The binder covered a mostly helical surface of a bacterial HigA2-like helix-turn-helix domain-containing protein, where exposed valines, leucines and a phenylalanine lay among polar side chains and short loops. The binder was a 119-residue nanobody, and numbering runs sequentially along each chain rather than by an antibody scheme. All structures and binding outcomes here were computed, not measured.

Target sequence: MTDLKISKGSANVFADLGFGPQESQNLLLRSQTMVALVQWFHASGLTQAVAAKTLGVTQPRLNQLLKGKIEIFSLDALVNMATSAGMRVGLSIRPQTSVKVRTAAPAKRAPNTKQGLRAAG

Starting nanobody: EVQLVESGGGLVQPGRSLTLSCAASGFIDEEDLYGWYRQAPGKQRELVAAILFDLTLYADSVKGRFTISRDNAKNSIYLQMNSLRPEDTALYYCARTDVLNLDPSDTVWGQGTQVTVSS

Predicted structure:
């Protein structure tokens, strides 16, 4: 009964729910930035009125962020708020780099090189 | 160390409802992502619903029929399942993920509760 844990765990819940790849990555980044801002707010000890002023938004807007209303926040807005809170926002962008499925279309002439293929040239 | 224990599964007829509960042994945070996954025999485990703060998310196959909720006072996550269909038959798991630290090995899983929908 142990070890039923599917190790295929996805780091992106939106992809797990069937969102497309572009939308999934955008939603994940927005969610992470929102969580960071909410954690900043709770650690700050500020009232909502003061925190909203610090973030450069209205208090109702801050309340929407605290409720996690991701659909009304763009990544641009969230990054601007994070910057106003004194956070440093970075992105790590990498290709999907495991072994690319290239068709190593068989070059008929040079399968393993060299075994007799010193076509002279 | 947080542990998750699911309950509320059972055998029900198509069209009926069940409520699954997921009790956490520690306190639950709004900043953690909680999800309900299910795995039917011979199928891969799939996420069916998730909650983060007040944001709720659902797989297309359950939208309009399932509702996820969180009760912080009871340290519990719920899945209300309405209009159940035979294809909802599965072992249902609760899981917690830290959105800021997305290492799959850090996901906490419960043991699962079986839901069987048949005539």
């Amino acid at each position: 009964m142990t070890d039923l844990k599917i190790s295929k765990g996805s780091a992106n819940v939106f992809a797990d729910l069937g969102f497309g790849p572009q939308e999934s990555q955008n939603l994940l980044l927005r969610s992470q930035t929102m969580v960071a801002l909410v954690q900043w707010f709770h650690a700050s000890g500020l009232t909502q009125a003061v925190a909203a002023k610090t973030l450069g938004v209205t208090q109702p807007r801050l309340n929407q962020l605290l409720k996690g209303k991701i659909e009304i926040f763009s990544l641009d807005a969230l990054v601007n708020m994070a910057t106003s809170a004194g956070m440093r926002v970075g992105l790590s962008i990498r290709p999907q780099t495991s072994v690319k499925v290239r068709t190593a279309a068989p070059a008929k002439r040079a399968p393993n090189t060299k075994q007799g293929l010193r076509a002279a040239g | 160390e947080v542990q998750l224990v699911e309950s509320g599964g059972g055998l029900v007829q198509p069209g009926r409802s069940l409520t699954l509960s997921c009790a956490a042994s520690g306190f639950i945070d709004e900043e953690d992502l909680y999800g309900w996954y299910r795995q039917a025999p011979g199928k891969q485990r799939e996420l069916v619903a998730a909650i983060l703060f007040d944001l709720t998310l659902y797989a297309d196959s359950v939208k309009g029929r399932f509702t996820i909720s969180r009760d912080n006072a009871k340290n519990s996550i719920y899945l209300q399942m309405n209009s159940l269909r035979p294809e909802d038959t599965a072992l249902y798991y609760c899981a917690r993920t830290d959105v800021l630290n997305l290492d799959p090995s850090d996901t906490v899983w419960g043991q699962g509760t079986q839901v069987t929908v048949s005539s």

Each round edited the template, meaning the best design up to that point.

## Round 1: Positions 55, 59 and 99

The edits were L55→F, A59→V and V99→N. In CDR2, L55 lay against target I70 and A59 grazed target L17. In CDR3, V99 touched target Q32 and V35, its backbone hydrogen-bonded to Q32. The variant suffered a large loss of predicted affinity. No reliable pose emerged, so contacts could not identify the cause.

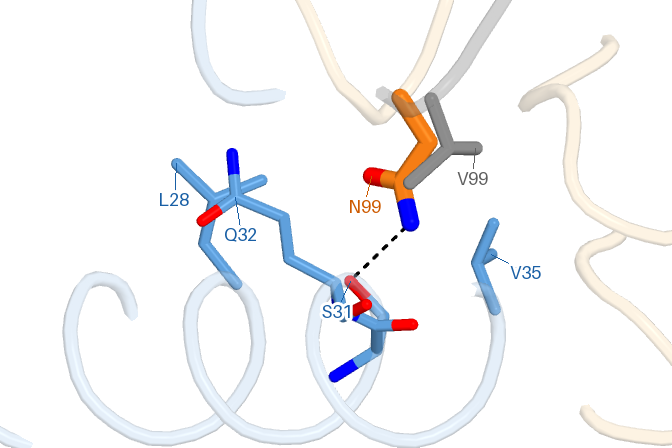
V99→N, with the old side chain gray, the new one orange, and target L28, S31, Q32 and V35 blue. In every panel, a dashed line is a polar contact in that particular model; the text follows the consensus of the predictions, so the two can differ.

## Round 2: Positions 50 and 52

A50→V and L52→F enlarged two CDR2 residues, the first skimming target V13 and the second target S31 and V35. Following these edits, the modelled complex was more stable, and both were kept. V50 met target L17, and F52 settled against target S31 and V35. Fuller hydrophobic packing probably outweighed the contacts lost as the pose shifted, including a backbone hydrogen bond to target K67.

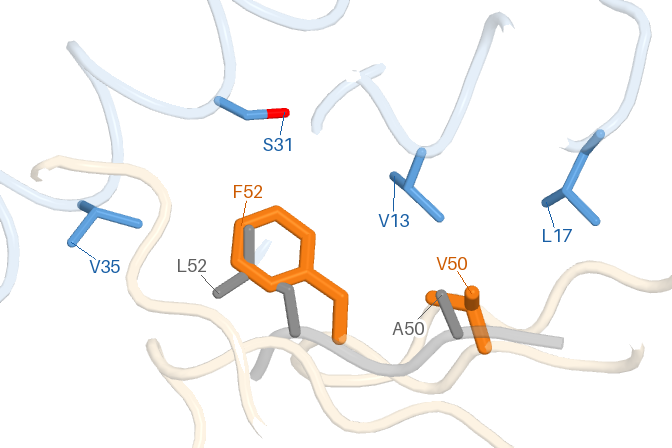
L52→F and A50→V with target V13, L17, S31 and V35.

## Round 3: Positions 31, 54 and 56

Next came E31→Y in CDR1, with D54→E and T56→P in CDR2. E31 rested on target V35, D54 brushed target K67 and K69, and T56 had no lasting contact. With these edits, the complex was expected to be more stable, and the variant became the template.

Y31 spanned target V35, V38, Q39 and H42, hydrogen-bonding to the histidine, while E54 restored the backbone bond to target K67. In the shifted pose, binder E30 also bonded to target H42, and binder D29 and D32 formed salt bridges with target R118. Broader coverage of the helix plausibly helped, although no edit was tested alone.

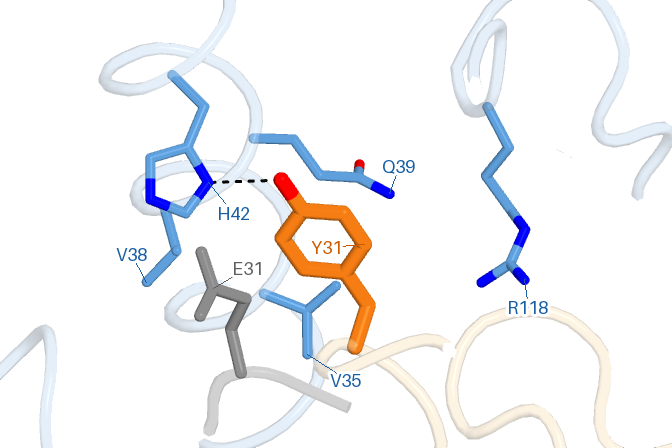
E31→Y with target V35, V38, Q39, H42 and R118.

## Round 4: Positions 52 and 53

F52→Y and F53→Y added a hydroxyl to each CDR2 ring. F52 sat against target S31, M34, V35 and G68, and F53 against target V35, V38, K67 and G68. Where these edits were made, predicted affinity fell steeply. No dependable pose remained; one or both hydroxyls may have lacked room or a hydrogen-bond partner.

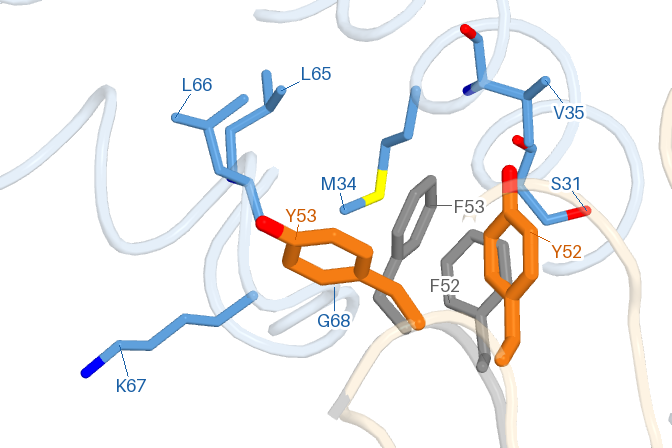
F52→Y and F53→Y laid onto the earlier pose, near target S31, M34, V35, K67 and G68.

## Round 5: Positions 31 and 54

Y31→L replaced the ring spanning target V35 to H42, and E54→D shortened the residue on target K67. Compared with the template, this binder showed a loss of predicted affinity. D54 kept the K67 contacts, but L31 missed target V35, and the shifted pose lacked both bonds to target H42 and the salt bridges to target R118. Leucine's shorter reach and missing hydroxyl were likely contributors.

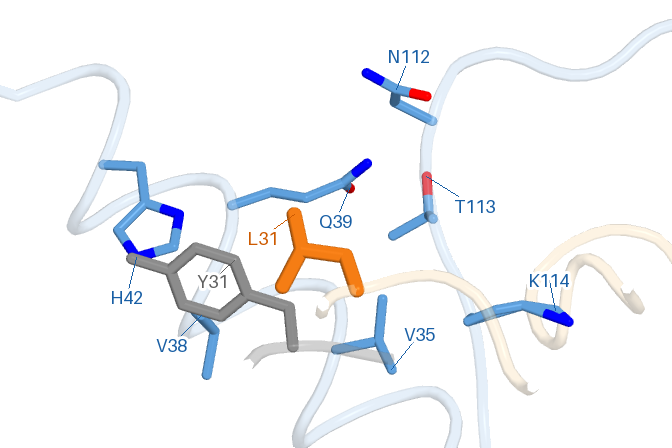
Y31→L with target V35, V38, Q39 and H42.

## Round 6: Positions 30, 56 and 57

The edits were E30→D, P56→T and L57→S. E30 bonded to target H42, P56 had no regular partner, and L57 covered target F14 and L17. The variant lost predicted affinity. D30 no longer reached H42, S57 only grazed L17, and the binder moved. The shorter side chains may have cost more than a new salt bridge from binder E54 to target K69 repaid.

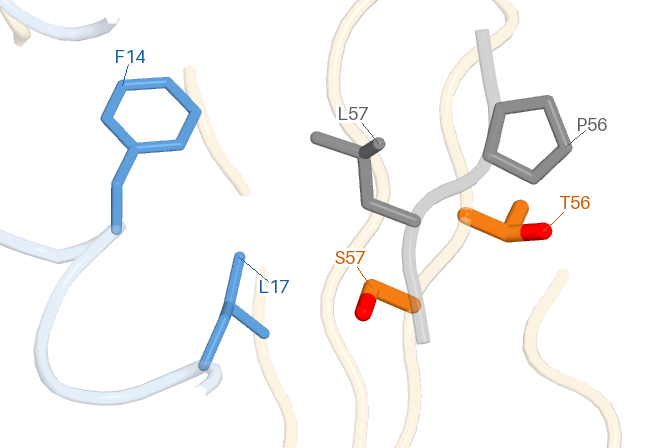
L57→S and P56→T with target F14 and L17.

## Round 7: Positions 31, 52 and 103

Y31→L, F52→P and D103→I involved all three CDRs. The two rings shared the target helix around V35, while D103 made no persistent contact. Following the edits, the modelled complex was far less stable and had no credible pose. Removing both rings probably stripped away packing, and proline may also have distorted CDR2.

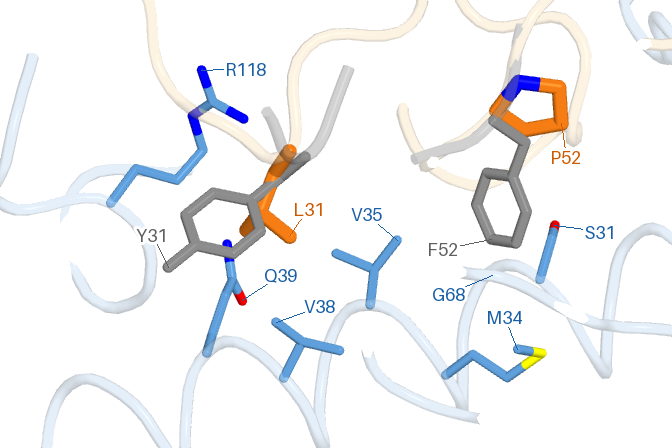
Y31→L and F52→P laid onto the earlier pose, near target S31, M34, V35, V38 and Q39.

## Round 8: Position 107

T107→I changed a CDR3 residue with no consistent target contact. With isoleucine there, the complex was predicted to be more stable, and the edit was carried forward. I107 only brushed target S10, while framework Y37 gained a hydrogen bond to target D16 and both salt bridges to target R118 disappeared. The benefit may have been indirect, and those bridges appeared dispensable.

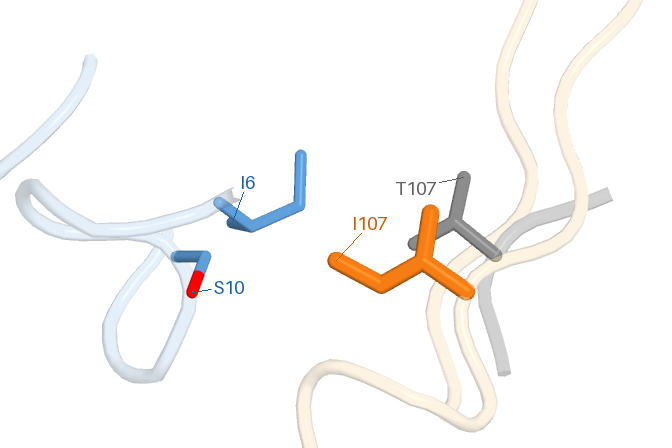
T107→I with target I6 and S10.

## Round 9: Positions 57, 99 and 100

This round combined L57→Q, V99→N and L100→Y. L57 lay on target F14 and L17, V99 on target Q32, and L100 on target Q32 and V35. Once the edits were made, predicted affinity dropped sharply. N99 hydrogen-bonded to target S31 and Y100 to the backbone of target A36, but Q57 lost target F14, and binder Y31 its bond to target H42. The new polar contacts perhaps failed to repay the cost of shedding water.

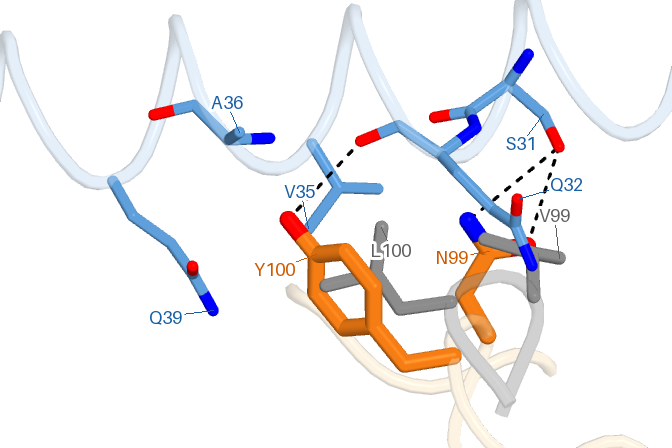
V99→N and L100→Y with target S31, Q32, V35 and A36.

## Round 10: Positions 52 and 54

F52→V shrank the side chain against target S31, M34, V35 and G68, and E54→G removed the one beside target K67. Relative to the template, the binder showed a large loss of computed affinity. It could not be placed reliably. Valine probably left the ring's space unfilled, and glycine may have loosened the loop.

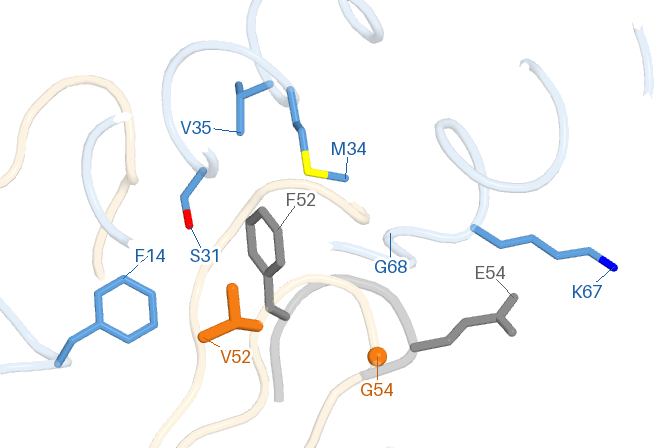
F52→V and E54→G with target S31, M34, V35, K67 and G68.

## Round 11: Positions 52 and 57

F52→V, at the same site by target M34, was now paired with L57→H, over target F14 and L17. The result was a large predicted affinity loss, again without a trustworthy pose. The shared edit cast suspicion on V52, though a more polar histidine could also have hurt.

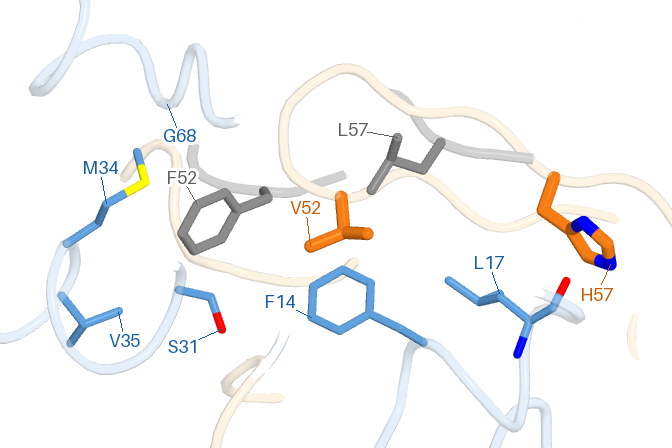
F52→V and L57→H with target F14, L17, M34 and V35.

## Round 12: Positions 31 and 52

Y31→E and F52→L returned the rings on either side of target V35 to their starting residues. Afterwards, the modelled complex was much less stable. E31 still touched target V35, V38 and Q39 and bonded to target H42, whereas L52 scarcely reached target S31 and V35. This suggested that a hydrophobic residue at binder position 52 also needed bulk, although the two effects were not separated.

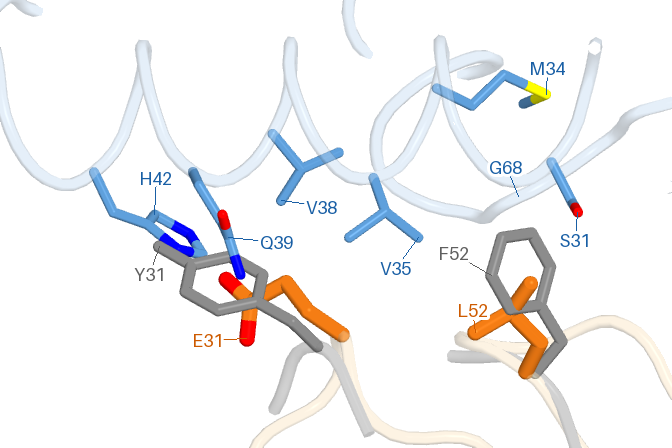
Y31→E and F52→L with target S31, M34, V35, V38, Q39 and H42.

## Round 13: Positions 97 and 104

T97→I and P104→W altered CDR3, where T97 had no steady partner and P104 rested on target I6 and S10. With both edits, the complex was expected to be about as stable as before, and the template stayed. I97 gained target V13, but W104 only skimmed target K8 and S10. The added packing may have offset the weaker loop contact and lost hydrogen bonds to target H42 and D16.

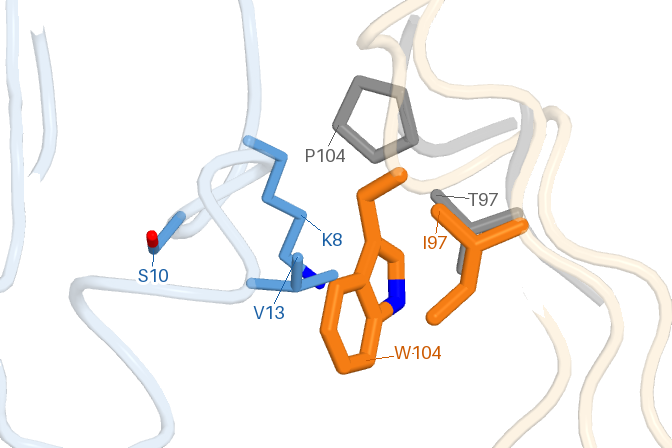
P104→W and T97→I with target K8, S10 and V13, the old binder laid onto the new pose.

## Round 14: Positions 55, 57 and 100

L55→A, L57→N and L100→F replaced leucines touching target G68, target F14 and L17, and target Q32 and V35, respectively. Where these edits were made, predicted affinity was roughly preserved, and none was adopted. N57 lost most of its contact, but A55 made a backbone bond to target K67 and F100 additionally reached target G116. These gains, with new packing by binder Y37 and V50, may have compensated.

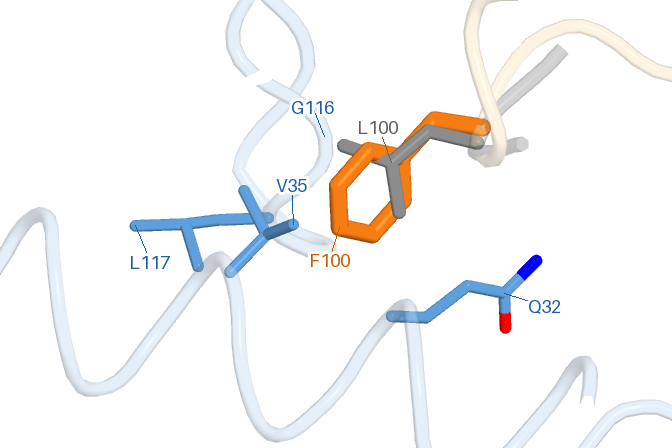
L100→F with target Q32, V35, G116 and L117, the old binder laid onto the new pose.

## Round 15: Positions 57, 58 and 102

L57→N returned with Y58→R and L102→N. L57 covered target F14 and L17, Y58 grazed that L17, and L102 lay on target L28. Against the template, the binder showed a steep loss of predicted affinity. R58 formed a salt bridge with target E23 and N102 bonded to the backbone of target A11, but N57 lost steady contact and framework L47 left target V13. Polar bonds seemed poor replacements for packing on this patch.

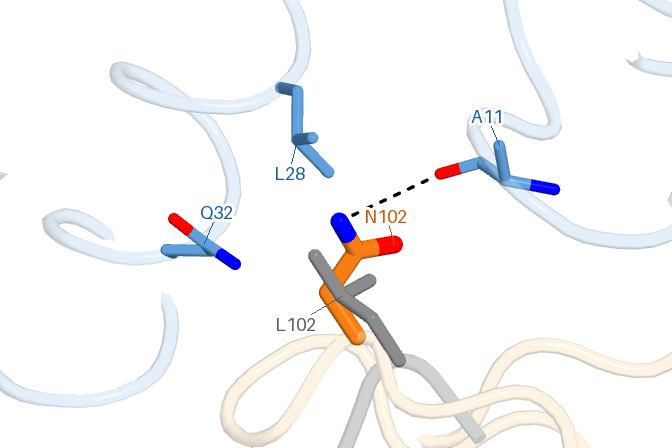
L102→N with target A11, L28 and Q32.

## Round 16: Positions 28 and 100

The edits were I28→L, at a CDR1 position without lasting contact, and L100→T, where leucine touched target Q32 and V35. The variant gained predicted affinity and became the template. Binder L28 still had no steady partner and T100 only brushed target Q32, while binder F52 gained target I70. The ring may have seated better, but the edited residues' own contacts did not explain the gain.

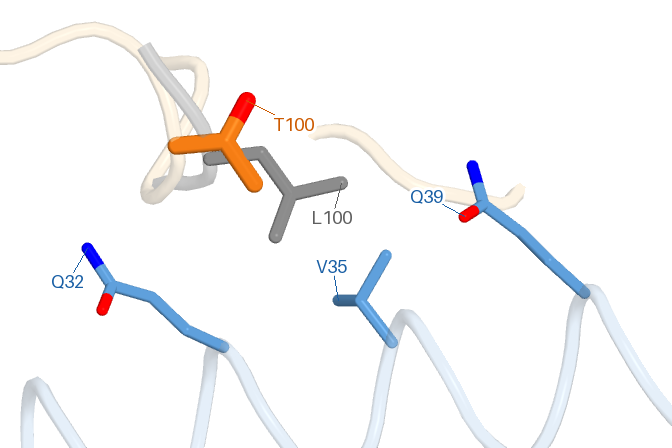
L100→T with target Q32, V35 and Q39.

## Round 17: Positions 30, 31 and 52

E30→D, Y31→L and F52→T came together. E30 bonded to target H42, Y31 covered target V35, V38 and Q39, and F52 touched target S31, M34, V35, G68 and I70. Following the edits, the computed complex was far less stable. No convincing pose was found, plausibly because smaller side chains left the helix poorly covered.

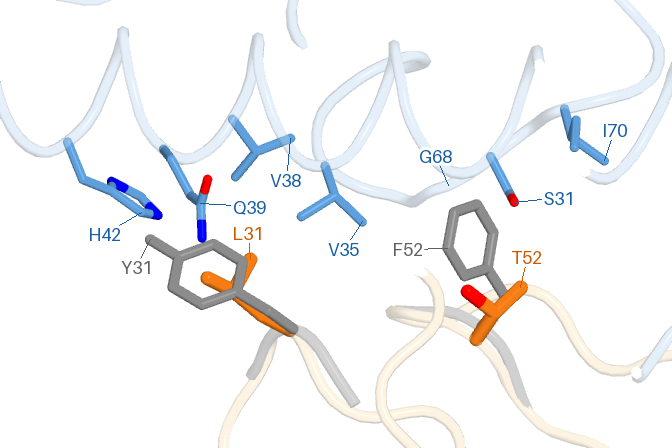
Y31→L and F52→T laid onto the earlier pose, near target S31, V35, V38, H42 and I70.

## Round 18: Positions 30, 31 and 54

E30→D and Y31→L, facing the target helix from V35 to H42, were combined with E54→D beside target K67. With these edits, the complex was predicted to be much less stable. L31 and D54 kept their predecessors' partners, but D30 lost the H42 bond, binder Y37 its bond to target D16, and binder F52 its contact with target I70. Several small losses may have added up.

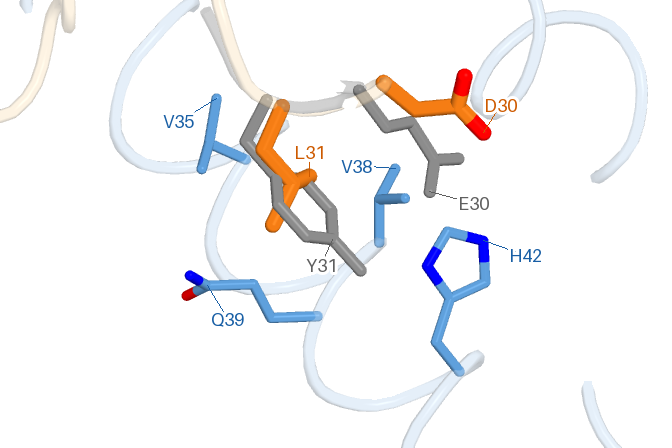
Y31→L and E30→D with target V35, V38, Q39 and H42.

## Round 19: Positions 57 and 102

L57→F changed the leucine on target F14 and L17, and L102→M the one on target A11. Where both were made, predicted affinity declined. F57 exchanged target L17 for F19, and M102 spread over target A11, N12, V13 and L28. Contacts with target D16, G68 and I70 were lost elsewhere, suggesting that the larger side chains disturbed the wider fit.

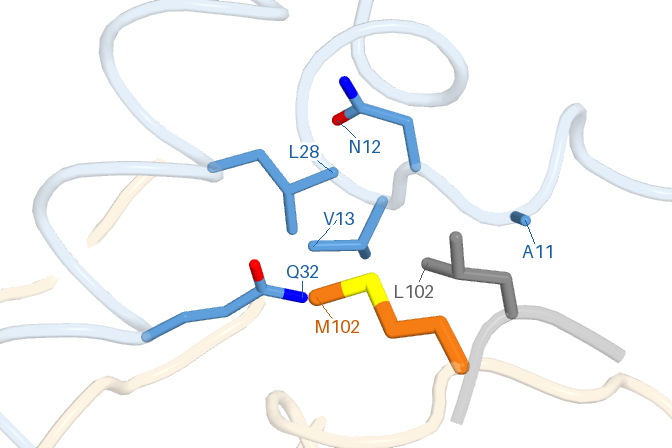
L102→M with target A11, N12, V13 and L28.

## The resulting design and the target's preferences

The best design came from round 16 and was predicted to bind far better than the start. It carried I28→L, E31→Y, A50→V, L52→F, D54→E, T56→P, L100→T and T107→I.

Final nanobody: EVQLVESGGGLVQPGRSLTLSCAASGFLDEYDLYGWYRQAPGKQRELVAVIFFELPLYADSVKGRFTISRDNAKNSIYLQMNSLRPEDTALYYCARTDVTNLDPSDIVWGQGTQVTVSS

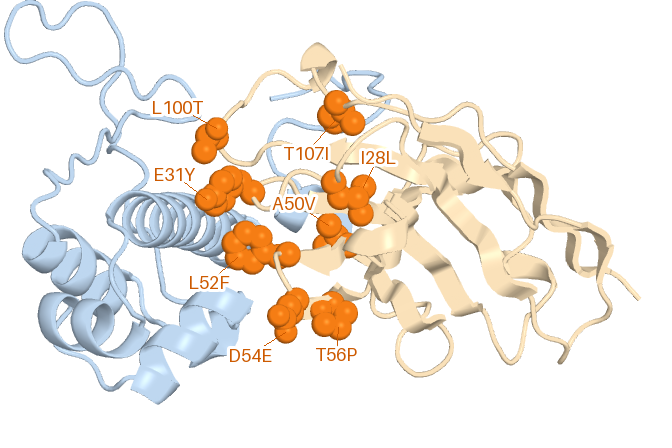
The final complex, with the target pale blue, the binder pale orange and side chains that differ from the start as orange spheres.

The predictions favored aromatic coverage around target V35: binder F52 toward M34 and I70, binder F53 toward V38 and K67, and binder Y31 toward Q39. Every variant replacing F52 fared far worse, although each carried other edits. Glutamates were favored at binder positions 30 and 54, beside target H42 and K67, though the K67 bond used the backbone and survived with aspartate.

On the patch of target V13, F14 and L17, the preferred design used leucines at binder positions 33, 47 and 57, with framework Y37 bonding to target D16. No replacement of L57 came with a gain, though one combination broke even. In CDR3, V99 held target S31 and Q32, position 100 did not need bulk, and I107 was the only gain traced to a single edit.

The predictions argued against shrinking the binder's rings at 31 and 52, putting tyrosines at both 52 and 53, and trading hydrophobic packing for extra hydrogen bonds or salt bridges.